Interviewer: What is the target?

Designer: It is 8-oxo-dGTP diphosphatase from Oscillospiraceae, or possibly one domain of it. The site consists of loops and neighboring strands and helices. All structures and outcomes here are computed, and none has been tested experimentally.

Interviewer: The target sequence is: MCSVSAAILYQHQKLLIGQRKAGDSCPLLWEFPGGKQESNETAERCVVRECREELGIVVKPLSVCYRTVYAYPDRTVRLIFFFVKKVCGKEQTYVHNKLLWVPPDKLKQYSFCPANHELIYKLSHTSLDIFEKIFGD

The starting nanobody, numbered sequentially, is: QVQLQESGGGLVQAGGSLRLSCAASGYTFSLLNMGWYRQAPGKEREFVAAIHYAGITTYADSVKGRFTISRDNAKNTVYLQMNSLKPEDTAVYYCAAARSFDRGMEYWGQGTQVTVSS

A model of the two together, with the target as the first chain:
Amino acid sequence: MCSVSAAILYQHQKLLIGQRKAGDSCPLLWEFPGGKQESNETAERCVVRECREELGIVVKPLSVCYRTVYAYPDRTVRLIFFFVKKVCGKEQTYVHNKLLWVPPDKLKQYSFCPANHELIYKLSHTSLDIFEKIFGD
Amino acid sequence: QVQLQESGGGLVQAGGSLRLSCAASGYTFSLLNMGWYRQAPGKEREFVAAIHYAGITTYADSVKGRFTISRDNAKNTVYLQMNSLKPEDTAVYYCAAARSFDRGMEYWGQGTQVTVSS
């Protein structure tokens, strides 16, 4: 079983999503930025590292938004989604075809990998007041 | 080891249609993500369309509305219906497959030539 950490970034009432590149195994599907945990790496350190590598930004993990275990054809994956706050930087498309900031209630207009479908439902039904509390001081 | 065999390519006039097929073997087909890519002479291979094993489809902008990817899990086959063909669609078309959520298609067919004459 491998573990994946992914980042839920919120700014100006929108969430950041990335489109997978055309050469990927799930071409052009949307995702939250993230990647595989390395040996001796915590899930929190993984999400910080992945944001730096994939987006070129520094983030601070705030809390776990959602976790699940998903069975892909070749392996089972533990998925951990963190609410993260951007500390500095401007997000870049190092590994994604596109990046978009999308209002939570518009997330269902985008095609995500099935592993994310419960998370999309949760986020799209979460009020902006709740996001403001999570990401506020 | 997944093996992929394309068929259905050929010569067609602009505005015409073709249906490409790709037969897969060596793995449980219903669990494969399948895709079509194409490569014109002197150009890099480019994405055309993909179908996830859960049925979700994606398309390159250049083919949206004209091409349709589909799968028949009982026949272990993925199809590309190509309508309203243009000379720009001339290329070798490759079937590709992946088992993993990792980045990258893992298995590739030998390709089938599609030539669209004006």

What about phenylalanine in place of the binder's Tyr27, isoleucine in place of Leu31, and leucine in place of both Ala50 and Ile56?

Designer: On the target, Tyr27 and Leu31 contact Pro73, Ala50 meets Pro27, and Ile56 meets Pro114. Predicted binding is weaker. No reliable pose emerges, and no single change can be blamed.

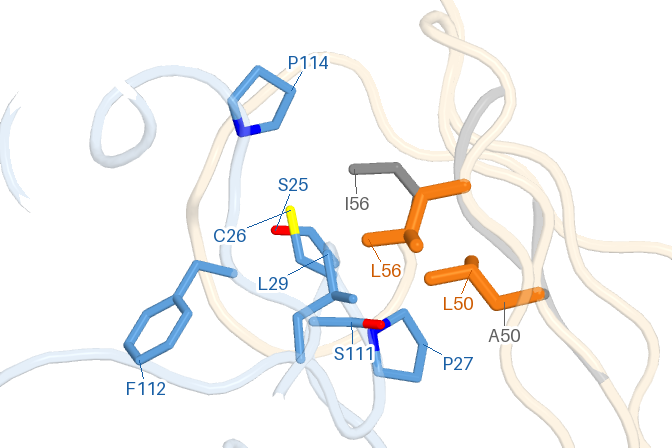
Leucine in place of Ile56 and Ala50, overlaid on the parent pose near Pro27 and Pro114, with old side chains gray, new ones orange and target residues blue. Only one of the repeated predictions is pictured each time, with dashes for its possible hydrogen bonds; only those that persist from model to model count as bonds in the text.

Interviewer: And glutamine in place of Phe101, in CDR3?

Designer: The ring lies against the target's Val4, Lys36, Tyr72, Arg75 and Val77. The modelled interface improves, making this the parent sequence. Glutamine touches Cys26 and Tyr72, keeping backbone hydrogen bonds to Arg20 and Ser25. This partly charged pocket may prefer a flexible, neutral side chain.

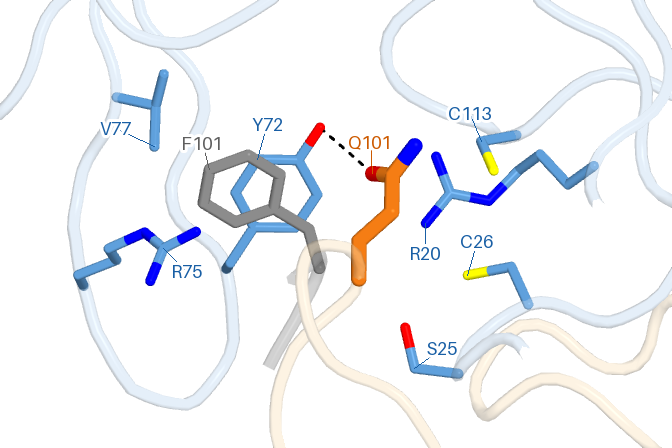
Glutamine in place of Phe101, near target Arg20, Cys26 and Tyr72.

Interviewer: Aspartate in place of Tyr53, in CDR2?

Designer: Tyrosine rests on the target's Pro73. This variant is predicted to bind more weakly. Aspartate only grazes Pro114, so losing the ring's contact with proline probably matters.

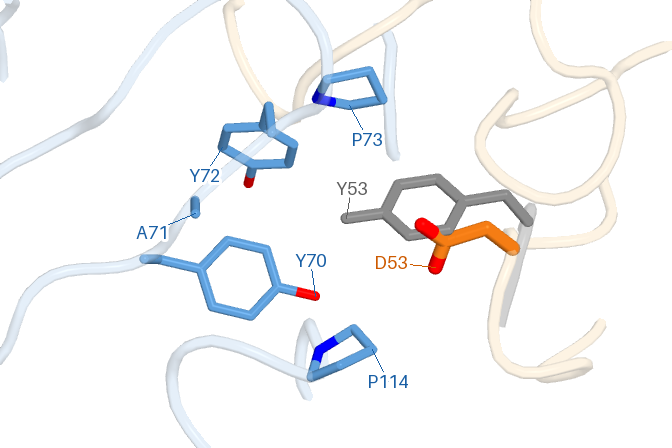
Aspartate in place of Tyr53, near target Pro73 and Pro114.

Interviewer: How does tyrosine in place of His52 fare?

Designer: Histidine sits against the target's Pro114. Predicted binding is much weaker, with no dependable pose. The larger ring may not fit.

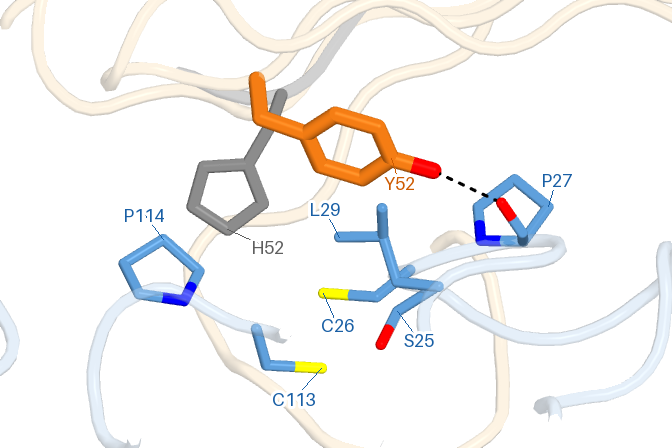
Tyrosine in place of His52, near target Pro27 and Pro114.

Interviewer: Tryptophan in place of Thr58?

Designer: Threonine hydrogen-bonds to the target's Pro27 backbone and touches Leu28 and Leu29. The modelled interface deteriorates sharply and the placement becomes uncertain. Tryptophan removes the hydroxyl and likely crowds the loop.

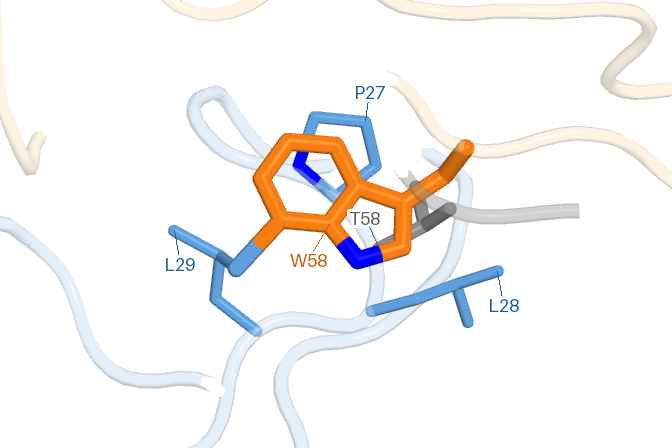
Tryptophan in place of Thr58, beside target Pro27, Leu28 and Leu29.

Interviewer: Take phenylalanine in place of Tyr27, arginine in place of Tyr53, valine in place of Ala98 and serine in place of Arg103.

Designer: The tyrosines lie by the target's Pro73, and the other two contact Ser25. The modelled interaction gets far weaker. Without a trustworthy pose, the cause stays unclear.

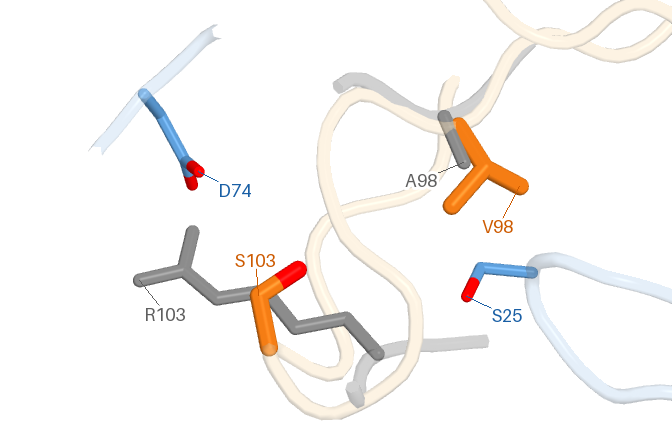
Serine in place of Arg103 and valine in place of Ala98, overlaid on the parent pose near target Ser25 and Asp74.

Interviewer: Lysine in place of Gln101?

Designer: Glutamine's side chain meets the target's Cys26 and Tyr72. Predicted binding is weaker. Lysine forms a salt bridge with Glu31 but approaches Arg20, whose repulsion may outweigh it.

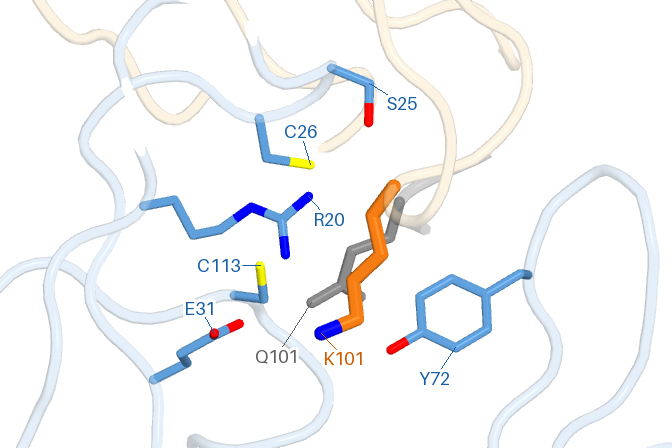
Lysine in place of Gln101, near target Arg20 and Glu31.

Interviewer: What about asparagine in place of Ile56?

Designer: Isoleucine covers the target's Pro114. The variant is predicted to bind far more weakly and has no settled pose. A polar amide probably suits that nonpolar patch poorly.

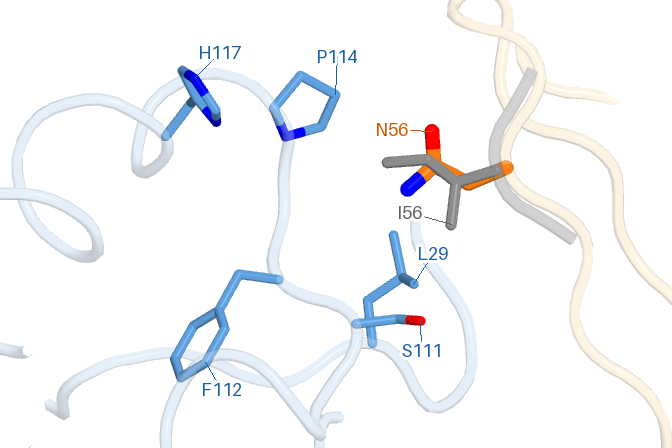
Asparagine in place of Ile56, near target Leu29 and Pro114.

Interviewer: Consider lysine in place of Tyr53, phenylalanine in place of Arg99, tryptophan in place of Ser100 and leucine in place of Gly104.

Designer: On the target, Tyr53 contacts Pro73, Arg99 brushes Pro73 and Asp74, Ser100 bonds to Ser25, and Gly104 skirts Gly23 to Ser25. The modelled interface deteriorates greatly, leaving no credible pose. Added CDR3 bulk is one possible cause.

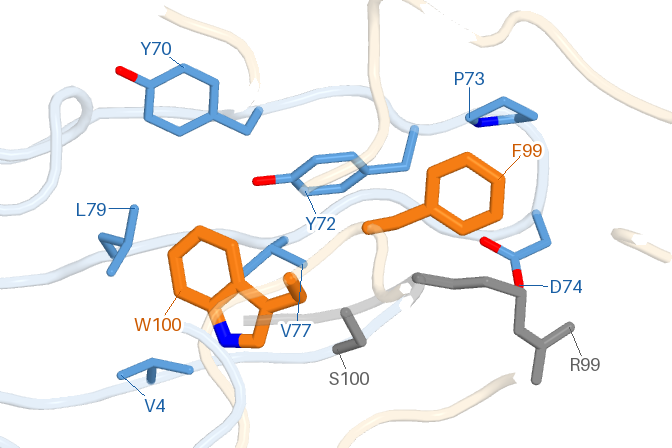
Tryptophan in place of Ser100 and phenylalanine in place of Arg99, near target Tyr72, Pro73 and Asp74.

Interviewer: Serine in place of Asp102?

Designer: Aspartate forms a salt bridge with the target's Arg75. The modelled interaction gets stronger, and this becomes the parent sequence. Serine's backbone bonds to Ser25, and the binder's Gln101 reaches Arg75. Other hydrogen bonds disappear, so the contacts don't fully explain the gain.

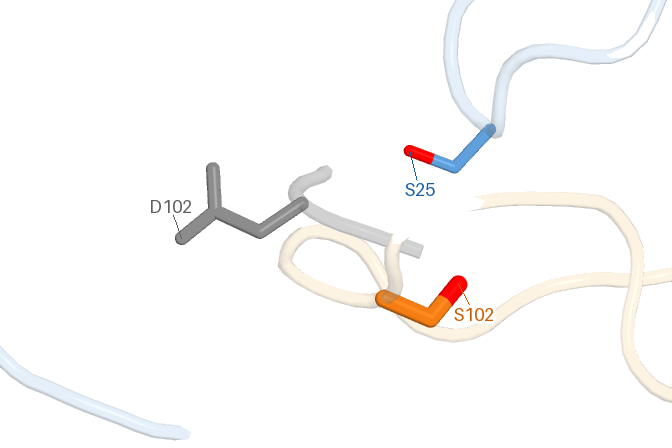
Serine in place of Asp102 near target Ser25, with the old binder overlaid on the new pose.

Interviewer: Suppose we put phenylalanine in place of Tyr27, asparagine in place of Ala50, leucine in place of Tyr53 and glutamate in place of Ser100?

Designer: On the target, Tyr27 grazes Asp74, Ala50 meets Pro27, Tyr53 meets Pro73, and Ser100 touches Tyr72 and Pro73 while hydrogen-bonding to Asp74. Predicted binding is weaker. Asparagine keeps its contact, but phenylalanine and leucine find no steady partner, and glutamate makes only glancing contacts. Losing hold around Pro73 may be responsible.

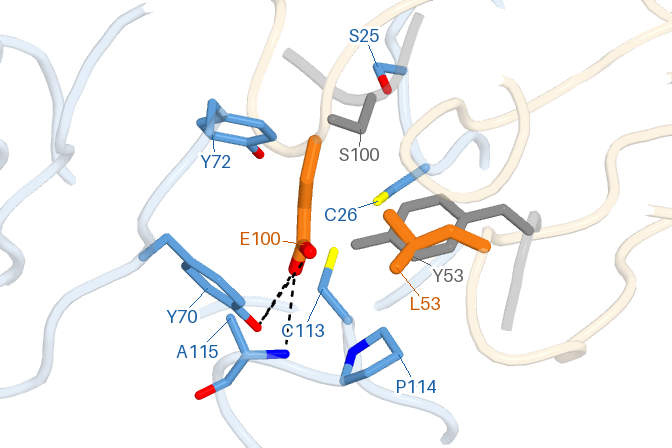
Glutamate in place of Ser100 and leucine in place of Tyr53, near target Tyr72 and Pro114.

Interviewer: And phenylalanine in place of Tyr53, tryptophan in place of Gln101, aspartate in place of Ser102 and serine in place of Arg103?

Designer: In order, the old residues meet the target's Pro73, Tyr72 with Arg75, Ser25, and, faintly, Gly23 to Ser25. This variant is predicted to bind much more weakly. Yet tryptophan fills the pocket by Val4 and Val77, and aspartate pairs with Lys36 and Arg75. The contacts don't explain the loss.

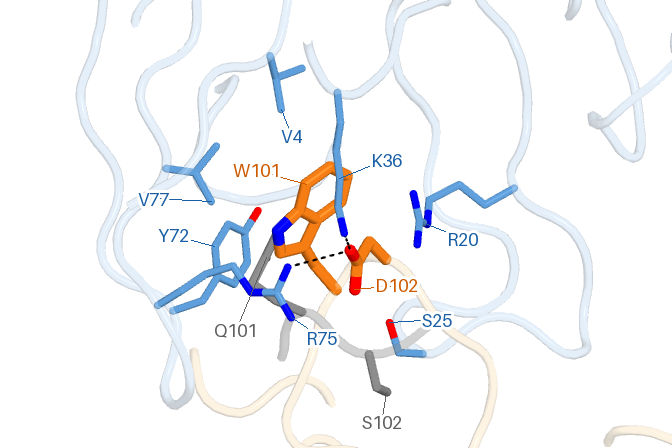
Tryptophan in place of Gln101 and aspartate in place of Ser102, near target Lys36, Tyr72 and Arg75.

Interviewer: Glutamate in place of Leu32, in CDR1?

Designer: Leucine has no lasting target contact. Predicted binding is stronger, so the change joins the parent sequence. The pose shifts, glutamate hydrogen-bonds to the target's Tyr72, and the binder's Phe29 reaches Asp74. The new polar contact may favor this placement.

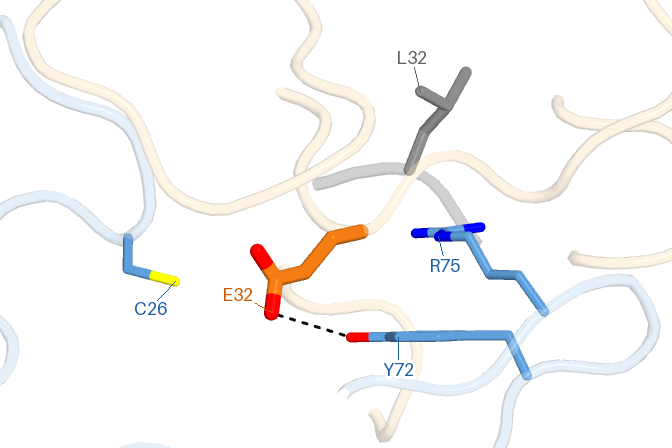
Glutamate in place of Leu32 near target Tyr72 and Arg75, with the old binder overlaid on the new pose.

Interviewer: How about tryptophan in place of Phe29, threonine in place of Asn33, methionine in place of Gln101 and aspartate in place of Glu106?

Designer: On the target, Phe29 touches Asp74, Asn33 holds Ser25 and Cys26, Gln101 now only brushes its pocket, and Glu106 has no steady partner. The modelled interface improves, and all four carry forward. Tryptophan stays on Asp74, threonine adds Pro27, and methionine lies against Lys36, Tyr72 and Arg75, although the binder's Glu32 loses its hydrogen bond. Closer packing may help, but no change is isolated.

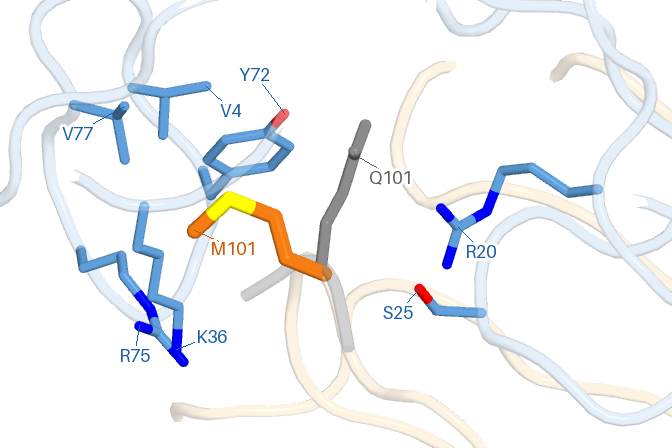
Methionine in place of Gln101, near target Lys36, Tyr72 and Arg75.

Interviewer: Then tyrosine in place of Ser30, isoleucine in place of Leu31, aspartate in place of Ser102 and histidine in place of Gly104?

Designer: The first two graze the target's Asp74 and Pro73. Ser102's backbone bonds to Arg20 and Ser25, and Gly104's to Gly23 and Asp24. The modelled interaction gets much weaker. Tyrosine gains Tyr72 and Pro73, isoleucine drifts free, and aspartate keeps its bonds. Histidine loses glycine's bonds, which may contribute.

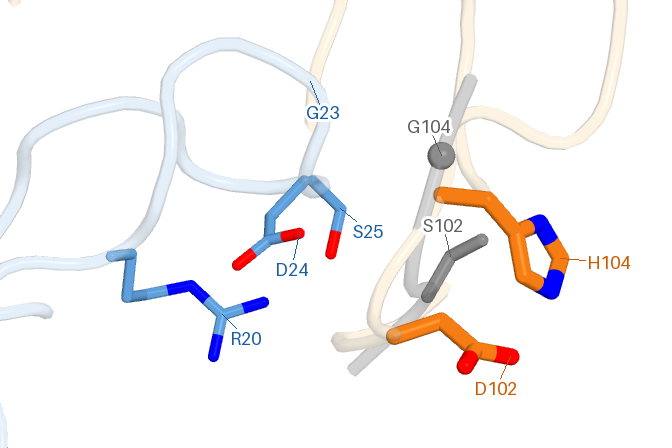
Aspartate in place of Ser102 and histidine in place of Gly104, near target Arg20 and Gly23 to Ser25.

Interviewer: Valine in place of Met105?

Designer: Methionine touches the target's Pro27 and makes a backbone bond with Gly23. Predicted binding is far weaker. Valine keeps the bond but seems too short to reach Pro27, and the binder's Trp29 leaves Asp74.

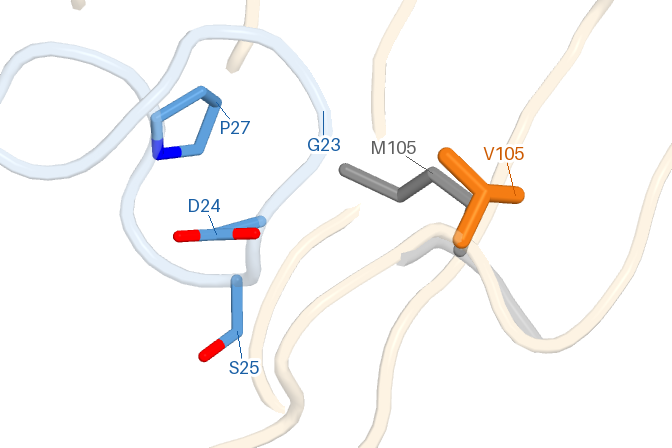
Valine in place of Met105, near target Gly23 and Pro27.

Interviewer: Leucine in place of Ala98?

Designer: Alanine tucks against the target's Ser25. The modelled interface deteriorates markedly. Leucine adds Asp24, but the binder's Met105 loses Pro27 and its Trp29 loses Asp74, suggesting that the bulk displaces better contacts.

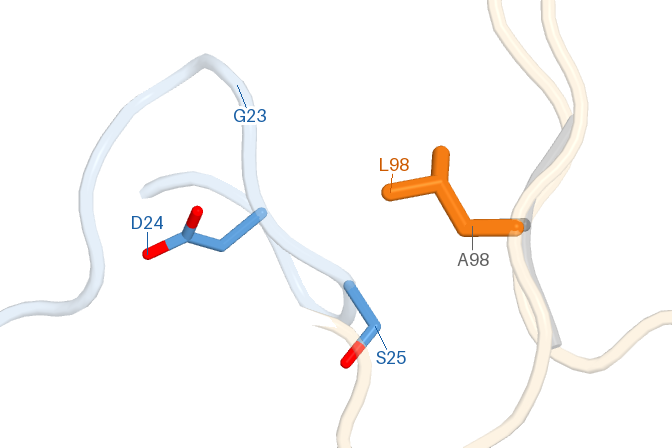
Leucine in place of Ala98, near target Asp24 and Ser25.

Interviewer: Lysine in place of Gly104?

Designer: Glycine's backbone bonds to the target's Gly23 and Asp24. The variant is predicted to bind more weakly. Lysine trades those bonds for a salt bridge with Asp24, and the binder's Thr33 loses Cys26 and Pro27. Glycine probably lets the loops fit more closely.

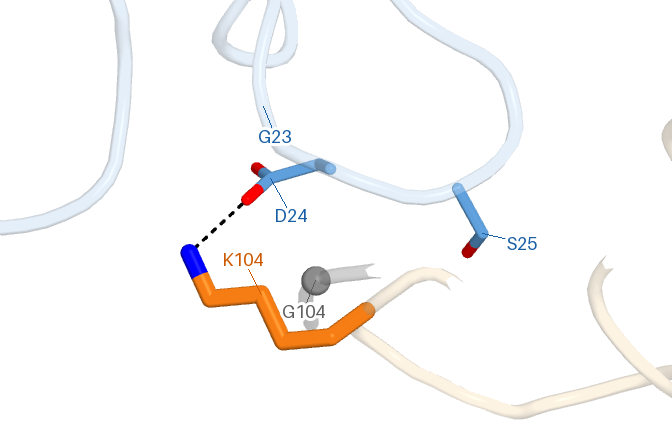
Lysine in place of Gly104, near target Gly23 and Asp24.

Interviewer: Which design comes out best?

Designer: The one with Trp29, Glu32, Thr33, Met101, Ser102 and Asp106. It is predicted to bind far more tightly than the start, with a confidently modelled interface: QVQLQESGGGLVQAGGSLRLSCAASGYTWSLETMGWYRQAPGKEREFVAAIHYAGITTYADSVKGRFTISRDNAKNTVYLQMNSLKPEDTAVYYCAAARSMSRGMDYWGQGTQVTVSS

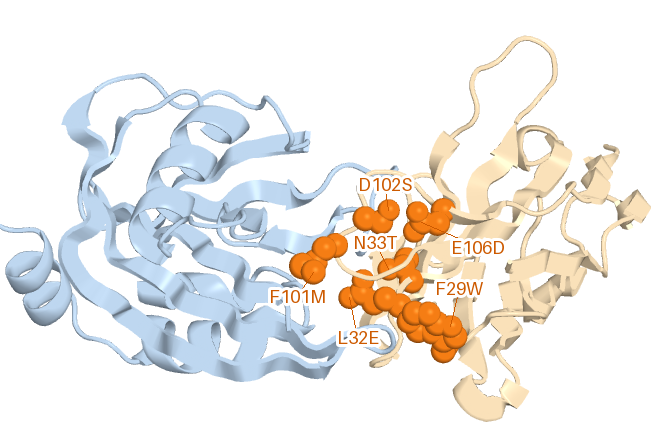
The final complex, with the target pale blue, the binder pale orange and changed side chains as orange spheres.

Interviewer: What does this target want from a binder?

Designer: The predictions favor a close fit along the target's Ala22 to Leu29 loop. The binder's Ser102, Gly104 and Met105 supply backbone hydrogen bonds, with small Ala98 beside Ser25, and Thr33, Thr58 and Met105's long side chain at Pro27. Framework Tyr37 and Phe47 also contact this loop, though neither is varied.

Elsewhere, they favor the binder's His52 and nonpolar Ile56 on Pro114, Tyr53's ring on Pro73, Glu32 by Tyr72, and a flexible, neutral side chain at binder position 101. They disfavor added bulk at binder positions 52, 58, 98 and 104, and positive charge at 101. A salt bridge alone is no reason to expect tighter binding here.